The target is a nicotinamide-nucleotide amidohydrolase family protein from Pseudomonadota.

Target sequence, possibly a single domain: MTFDTRDLARQLGAELLQRHWRVGTAESCTGGMVAAAVTDIAGSSGWFDEGLVTYANSSKERLLQVSATLLSQYGAVSQPVVEAMVAGVLARGADLALATSGVAGPDGGTADKPVGTVWFAWGSTRGIHSEVQYFSGDRQAVRDQATIHALQGALEHLSKSTV

Starting nanobody, numbered sequentially along the chain: EVQLQASGGGLVQPGGSLRLSCAASGIILSRTLMSWYRQAPGKQREVVATINGRDNTYYQDSVEGRFTISRDMAKNTVYLQMNSLKPEDTAVYFCNAKDYTYGSQEYWGQGTQVTVSS

In silico complex, binder last:
Amino acid sequence: MTFDTRDLARQLGAELLQRHWRVGTAESCTGGMVAAAVTDIAGSSGWFDEGLVTYANSSKERLLQVSATLLSQYGAVSQPVVEAMVAGVLARGADLALATSGVAGPDGGTADKPVGTVWFAWGSTRGIHSEVQYFSGDRQAVRDQATIHALQGALEHLSKSTV
Amino acid sequence: EVQLQASGGGLVQPGGSLRLSCAASGIILSRTLMSWYRQAPGKQREVVATINGRDNTYYQDSVEGRFTISRDMAKNTVYLQMNSLKPEDTAVYFCNAKDYTYGSQEYWGQGTQVTVSS
């Protein structure tokens, strides 16, 4: 756990407590690292709902109701799938949801989705938005960068949704 | 086939109340993000209120405390209770549904006119 992830998680917790919101996570390539960063903060039970590690496609279907058709058509590392993952977390009861799905390497890359490709989505009652990042480095570097980006994106989503 | 039927608009005096209804078919409300949007003449369509499948809600600042979004699962219907209406609430109101199960799918109902005038 890096200093950046701990500080971001602390900031996220403060923002969520102020709103009486809880965050839920759906992680594939990050393997639970975002949830681990969140739960490393004392008192996170007050603002963390649940973390789902939906590593296999069948887990995305079963736990988050991502359609098998969507997975076969676009693959797990794609905009439609990561958005569906966030919609699934929101349907389970989270106020804020985030999802990660990517190719951490060293294998599994394609020309279309090279190693280091990670799709993200964030969502709340204001809607769902997503983006892709292309990280450099080895498997752990990709996963570390993705964890930081997921937390940063959660904070950005909250800053745009303040009312 | 997804259909959203919005109704309940009308003419009302300032300070009055209206209740809009959006009857949905072909979607599962518990897994759908439902919103009311409005569009005044010459303005862009804007979100007014949103409710998700777990009854978490969002309100635009200008309507918070005056409007309440809710749903009835048995009737597959979403409501917008509008109280303390102001002339600036005059607009066509639209029901919207977002479902991500089969890719990003967005559905719009036909509008219902709300006019707040003395």

All structures and effects described here come from comparing computed models of the complex, not from measurement.

The first variant changes Asp99 to Ser in the binder's CDR3, and predicted binding is weakened relative to the starting design. The substitution removes a negative charge, but neither sequence settles into a reliable pose on the target, so there are no contacts to explain the difference. The starting design remains the reference.

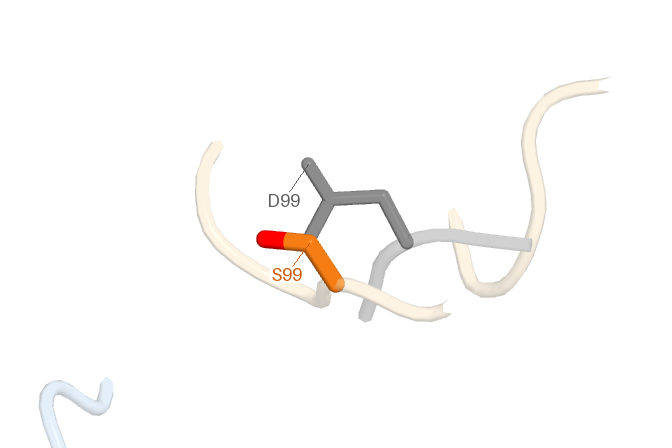
Asp99 to Ser, with no target residue near enough to draw; in the close-ups, old side chains are gray, new ones orange and target residues blue. These views use one predicted model apiece and draw its polar contacts as dashes; only those that persist from model to model count as bonds in the text.

With Asn52 to Gly in CDR2 and Tyr100 to Trp in CDR3, the predicted affinity far exceeds that of the reference. A defined pose now emerges. Trp100 lies against the target's helical Glu83 and Ala87 and its strand residue Ile128, while Gly52 only grazes target Thr125. The broad indole may bridge helix and strand better than a phenol, and glycine may give CDR2 room to settle, but their contributions cannot be separated. Both are carried into the new reference.

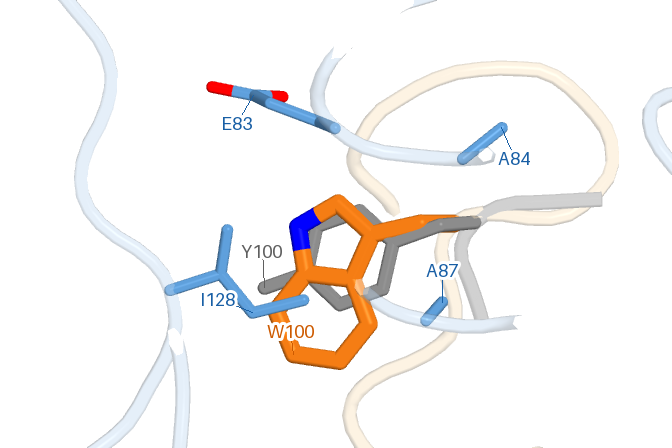
Tyr100 to Trp, with target Glu83, Ala84, Ala87 and Ile128.

Carrying Gly53 to Tyr, Asn56 to Arg and Tyr58 to Glu, all in CDR2, the binder is expected to attach more firmly. Where glycine made no lasting contact, Tyr53 covers a nonpolar helical patch of target Ala87, Leu90 and Ala91. Arg56 replaces a hydrogen bond to target Asp95 with a salt bridge. Position 58 leaves target Thr162 to rest against Thr125 and Arg126, pairing its new negative charge with the arginine.

Elsewhere, Trp100 trades target Ala87 for Gly127, and binder Arg31 lets go of target Leu64 and Gln65. Added nonpolar burial and complementary charges could both contribute to the gain. This variant becomes the reference.

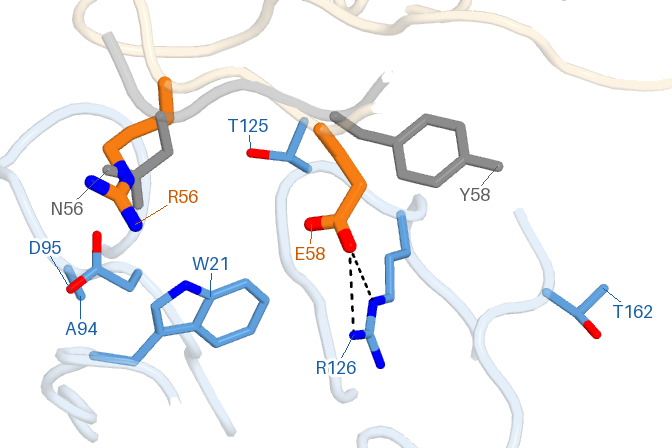
Asn56 to Arg and Tyr58 to Glu, with target Trp21, Ala94, Asp95, Thr125, Arg126 and Thr162.

Combining Arg56 to Asn, Glu58 to Tyr and Trp100 to Phe probably makes a worse binder, according to the prediction. The salt bridges to target Asp95 and Arg126 disappear, leaving Asn56 and Tyr58 in only glancing contact. The smaller Phe100 still meets target Glu83 and Ile128 but no longer reaches Gly127. Contact thins at both ends of the interface, so the loss cannot be assigned to one substitution. The reference stands.

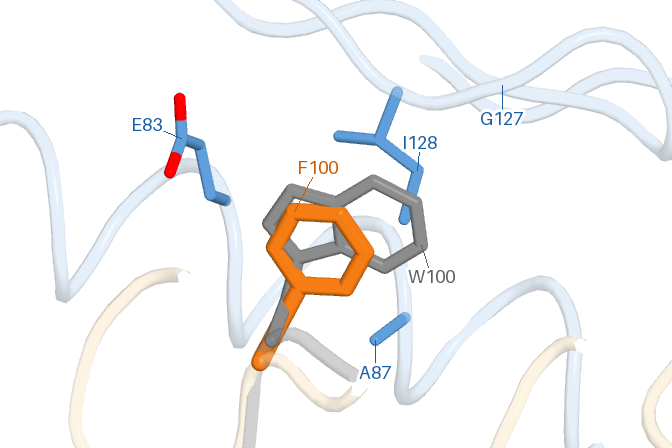
Trp100 to Phe, with target Glu83, Ala87, Gly127 and Ile128.

Pairing Gly52 to Asn with Tyr53 to Phe greatly weakens predicted affinity for the target. The contacts do not show why. Phe53 covers the same Ala87, Leu90 and Ala91 as tyrosine, Asn52 now lies against target Thr125, and binder Glu58 gains a hydrogen bond to that threonine. The loop may need glycine's conformational freedom at 52, or the hydroxyl at 53 may matter in some less visible way. Neither substitution is kept.

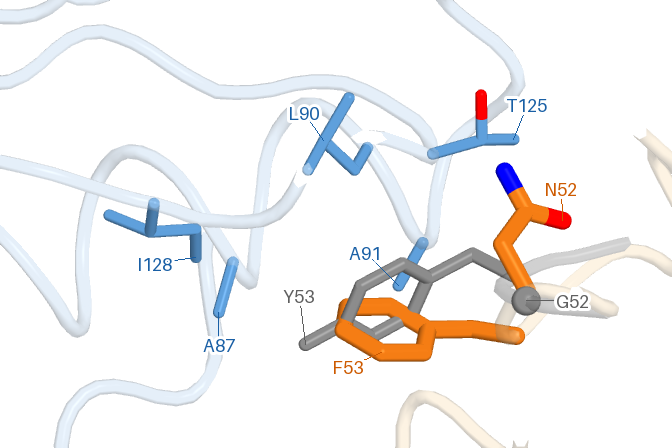
Gly52 to Asn and Tyr53 to Phe, with target Ala87, Leu90, Ala91, Thr125 and Ile128.

Together, Arg54 to Tyr and Glu58 to Asp in CDR2 and Tyr102 to Phe in CDR3 appear inconsequential for predicted binding. Tyr54 retains arginine's contacts with target Ala91 and Gly93, extends to Arg92 and forms a hydrogen bond to the Ala91 backbone. The shorter Asp58 stays on Thr125 but loses the salt bridge to Arg126, and binder Tyr53 slips off Ala87. Phe102 rests on target Ser67 as tyrosine did. Gains and losses may cancel, or each may be small. The reference is retained.

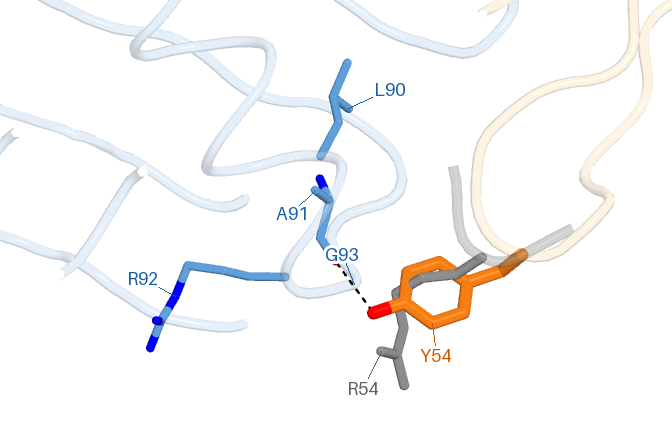
Arg54 to Tyr, with target Leu90, Ala91, Arg92 and Gly93.

For Arg56 to Asn alone, predicted binding is essentially unchanged relative to the reference. The salt bridge to target Asp95 gives way to light contact with Asp95 and Thr125, while binder Glu58 exchanges its packing against Thr125 for a hydrogen bond. The bridge therefore seems dispensable, perhaps because ion pairing barely repays the cost of shedding water. This also points to position 58 or 100 as the likelier source of the loss when all three changed together. The reference keeps Arg56.

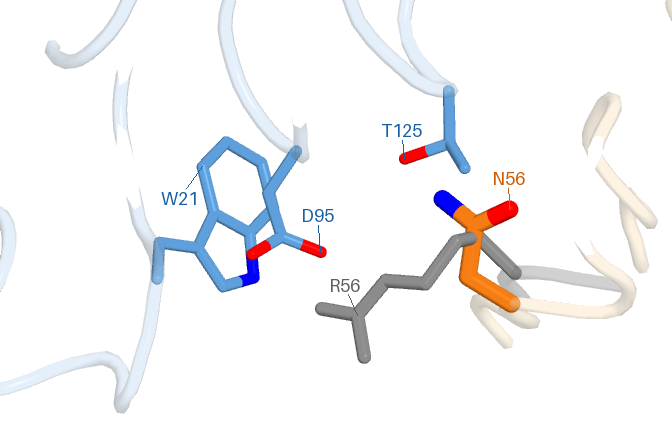
Arg56 to Asn, with target Trp21, Asp95 and Thr125.

The modelled affinity conferred by Arg56 to Met trails that of the reference. Methionine lies against target Trp21, Asp95 and Thr125, and binder Arg54 takes over the salt bridge to Asp95, adding hydrogen bonds to the backbone of Gly93 and Ala94. However, binder Thr50 and Glu58 both lose their packing on Thr125. Since asparagine is tolerated, the missing charge is an unlikely explanation. More plausibly, a nonpolar side chain sits poorly beside the carboxylate or unsettles its neighbors. Methionine is not adopted.

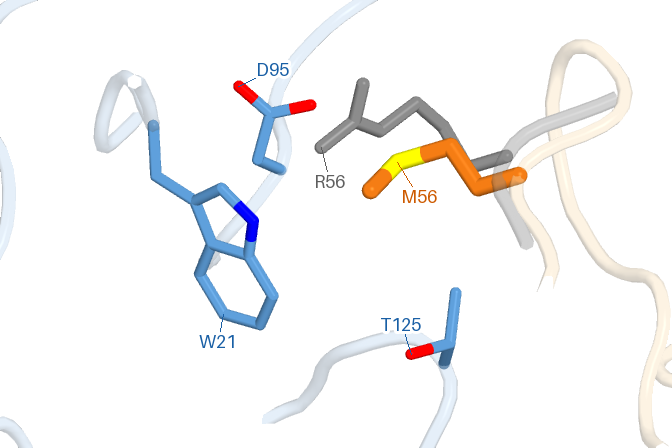
Arg56 to Met, with target Trp21, Asp95 and Thr125.

With Trp100 to Ile, the binder is predicted to attach far less firmly. Tryptophan spanned target Glu83, Gly127 and Ile128, whereas with isoleucine the complex has no dependable pose at all. Hydrophobicity alone is evidently insufficient: a short, branched side chain probably cannot cover the surface that a flat indole does. This single substitution marks Trp100 as a likely anchor, and it stays in the reference.

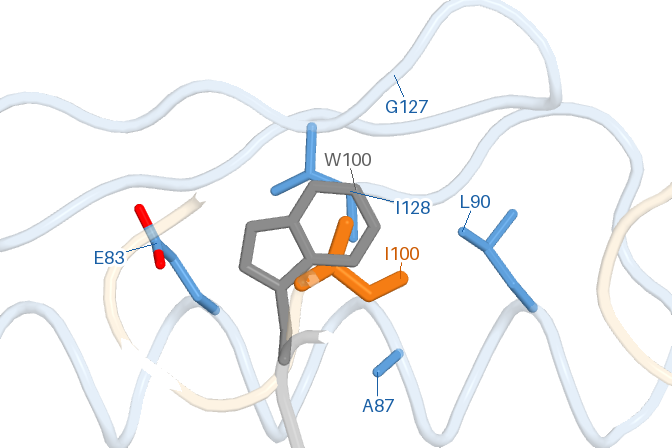
Trp100 to Ile, with target Glu83, Ala87, Leu90, Gly127 and Ile128.

Leu33 to Lys in CDR1, Arg54 to Pro in CDR2 and Thr101 to Val in CDR3 together yield what is predicted to be a much worse binder. In the reference, Leu33 leans on target Thr125, Arg54 meets Ala91 and Gly93, and Thr101 brushes Ser67, Leu70 and Ala84. The variant cannot be placed with confidence. Lysine may bring an unpartnered charge into the interface and proline may distort CDR2, but no single cause is isolated. All three are discarded.

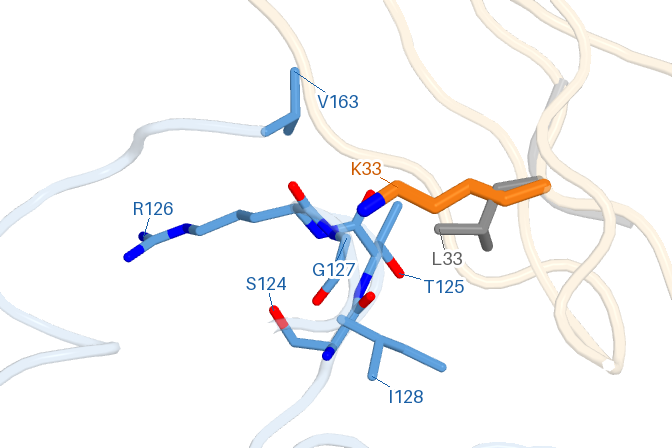
Leu33 to Lys, overlaid on the reference pose, with target Ser124, Thr125, Arg126, Gly127, Ile128 and Val163.

Introducing Thr50 to Phe and Thr57 to Ile in CDR2, with Tyr102 to Asn in CDR3, sharply lowers predicted affinity. Phe50 extends threonine's contact with target Thr125 to Arg126, Ile57 still only skims Thr125, and binder Arg56 now also rests on that residue. Asn102 hydrogen-bonds to target Ser67 in place of the aromatic packing. These contacts offer no clear explanation, although crowding around Thr125 and the loss of the ring at 102 are both possible. The reference is unchanged.

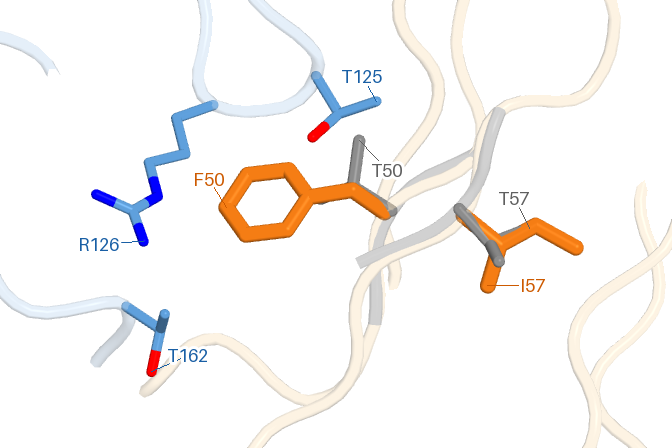
Thr50 to Phe and Thr57 to Ile, with target Thr125, Arg126 and Thr162.

Leu33 to Phe, in CDR1, appears beneficial to binding in the prediction. Leucine lay against target Thr125 alone, while phenylalanine also reaches Ser124 on the adjoining strand. Binder Trp100 gives up its contact with Gly127 but holds Glu83 and Ile128. The larger, flatter side chain probably fills the space over these small target residues more completely. The gain belongs to this substitution alone, and the variant becomes the reference.

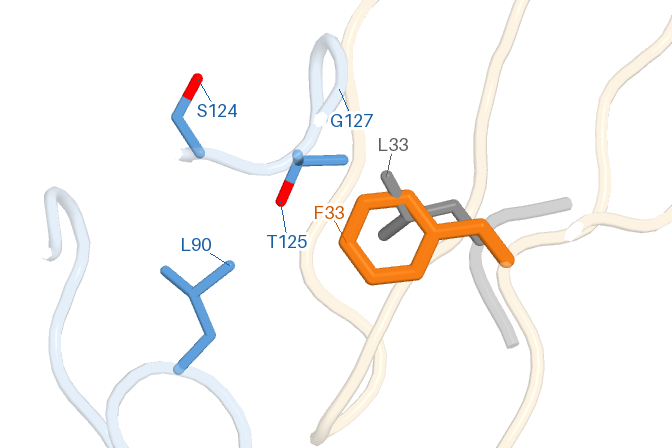
Leu33 to Phe, with target Leu90, Ser124, Thr125 and Gly127.

For Tyr53 to Gln with Arg56 to Pro, predicted binding is greatly weakened relative to the new reference. There, Tyr53 covers target Ala87, Leu90 and Ala91, and Arg56 both pairs with Asp95 and hydrogen-bonds to the Gly93 backbone. The variant has no well-defined pose. A flexible, polar glutamine is a poor match for the nonpolar patch, and proline restricts the loop backbone, so either could be responsible. Neither is carried forward.

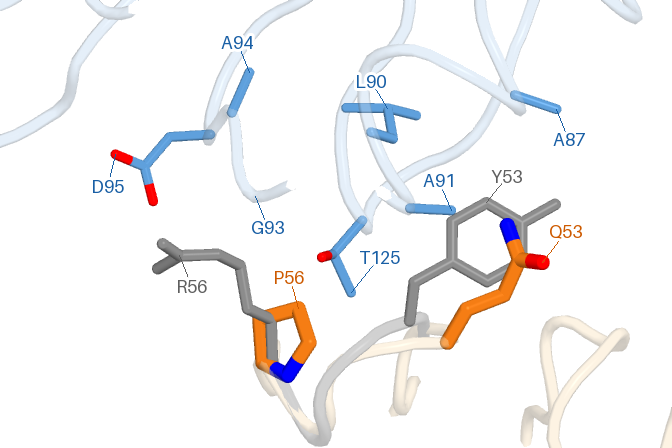
Tyr53 to Gln and Arg56 to Pro, overlaid on the reference pose, with target Ala87, Leu90, Ala91, Gly93, Ala94, Asp95 and Thr125.

With Tyr53 to Gly in CDR2 and Ser104 to Leu in CDR3, the computed affinity falls far below that of the reference. Glycine leaves the helical patch almost bare, just touching target Leu90, and Leu104 loses the faint contact that serine had with Glu83. Binder Phe33 now meets Leu90 and Arg54 bonds to the Arg92 backbone, while Arg56 loses its bond to Gly93. The missing ring is the likelier cause, though it is not tested alone. The reference stands.

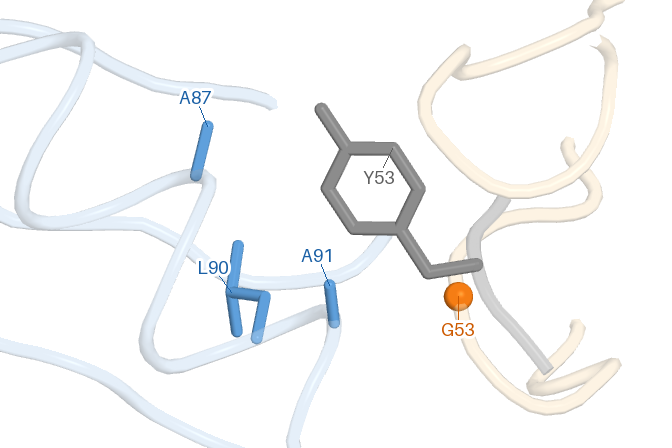
Tyr53 to Gly, with target Ala87, Leu90 and Ala91.

Carrying Tyr53 to Gly and Glu58 to Tyr, the binder is expected to attach much less firmly. Its pose shifts, with Gly53 only grazing the target. Tyr58 abandons Arg126, lying against target Trp21 and Thr125 and hydrogen-bonding to Asp95. Binder Phe33 and Arg54 pick up Leu90 and Arg92, respectively, but Thr50 loses Thr125, Arg56 loses its bond to Gly93, and Trp100 comes off Glu83. The two original residues may thus help to hold the whole binder in register, and both are retained.

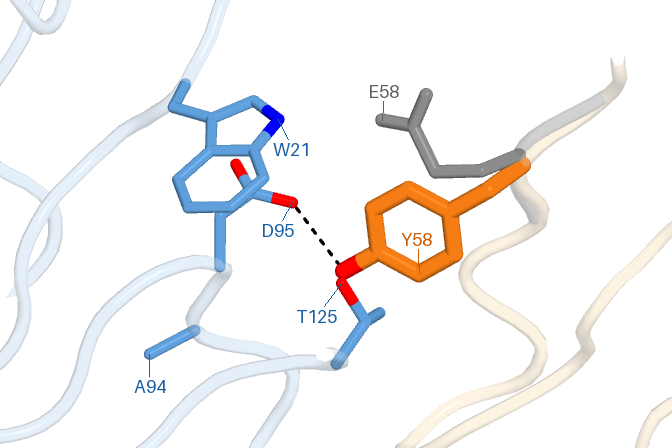
Glu58 to Tyr, with the reference binder overlaid on the variant's pose, beside target Trp21, Ala94, Asp95 and Thr125.

Tyr102 to Trp with Gly103 to Asn, both in CDR3, probably gives a far worse binder, by the prediction. Trp102 rests on target Ser67 just as tyrosine did, and position 103 remains peripheral, brushing Leu70 and Tyr74 instead of Leu70 and Pro80. Such modest changes in contact do not account for the loss. The loop may need glycine's flexibility or lack room for the indole. The reference is kept.

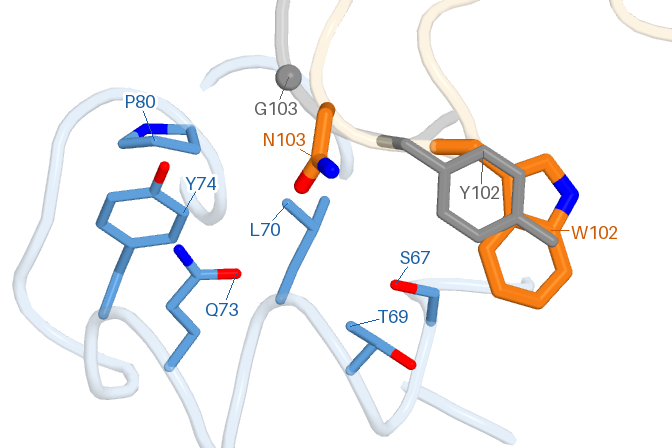
Tyr102 to Trp and Gly103 to Asn, with target Ser67, Thr69, Leu70, Gln73, Tyr74 and Pro80.

Combining Arg56 to Phe, Thr101 to Val and Tyr102 to Arg greatly reduces predicted affinity for the target. No trustworthy pose remains to replace the contacts of Arg56 with target Gly93 and Asp95, of Tyr102 with Ser67, or the light touch of Thr101 on Ser67 and Leu70. A nonpolar ring beside Asp95 would echo the difficulty with methionine, but the CDR3 substitutions may matter as much. None is adopted.

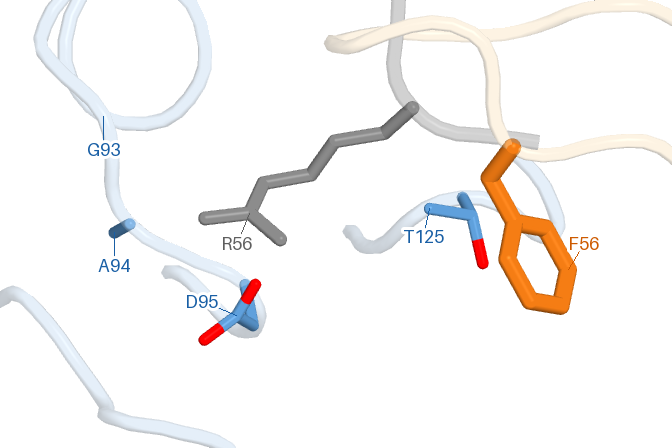
Arg56 to Phe, with target Gly93, Ala94, Asp95 and Thr125.

The best design overall is therefore the reference established by Leu33 to Phe, which also carries Asn52 to Gly, Gly53 to Tyr, Asn56 to Arg, Tyr58 to Glu and Tyr100 to Trp. It has a confidently modelled interface and is predicted to bind far better than the starting nanobody.

Final sequence: EVQLQASGGGLVQPGGSLRLSCAASGIILSRTFMSWYRQAPGKQREVVATIGYRDRTEYQDSVEGRFTISRDMAKNTVYLQMNSLKPEDTAVYFCNAKDWTYGSQEYWGQGTQVTVSS

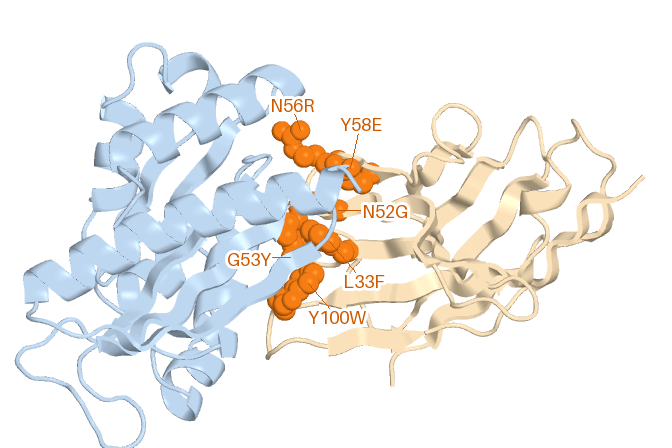
The whole final complex, with the target pale blue, the binder pale orange and the side chains that differ from the start as orange spheres.

On this target, the predictions favor broad aromatic side chains laid over a helix and the neighboring strands. The best-supported choices are binder Trp100, against target Glu83 and Ile128, and Phe33, over Ser124 and Thr125. Tyr53 on Ala87, Leu90 and Ala91 also looks important, as does Gly52 beside it, although neither is changed in isolation.

Around this core, the predictions favor polar residues. Position 56, facing target Asp95, accepts arginine or asparagine. Position 58, near Thr125 and Arg126, suits glutamate and tolerates aspartate in one combination, so neither salt bridge seems essential by itself. Thr50 supports the contact with Thr125, while arginine or tyrosine at 54 meets Gly93, and tyrosine or phenylalanine at 102 meets Ser67.

The predictions argue most directly against isoleucine at 100 and methionine at 56. On the weaker evidence of combined substitutions, they also disfavor losing the ring at 53, lysine at 33, proline in CDR2, added bulk at 50 or 102, and replacing the glycine at 52 or 103. Additional contacts alone are no guarantee of better predicted binding.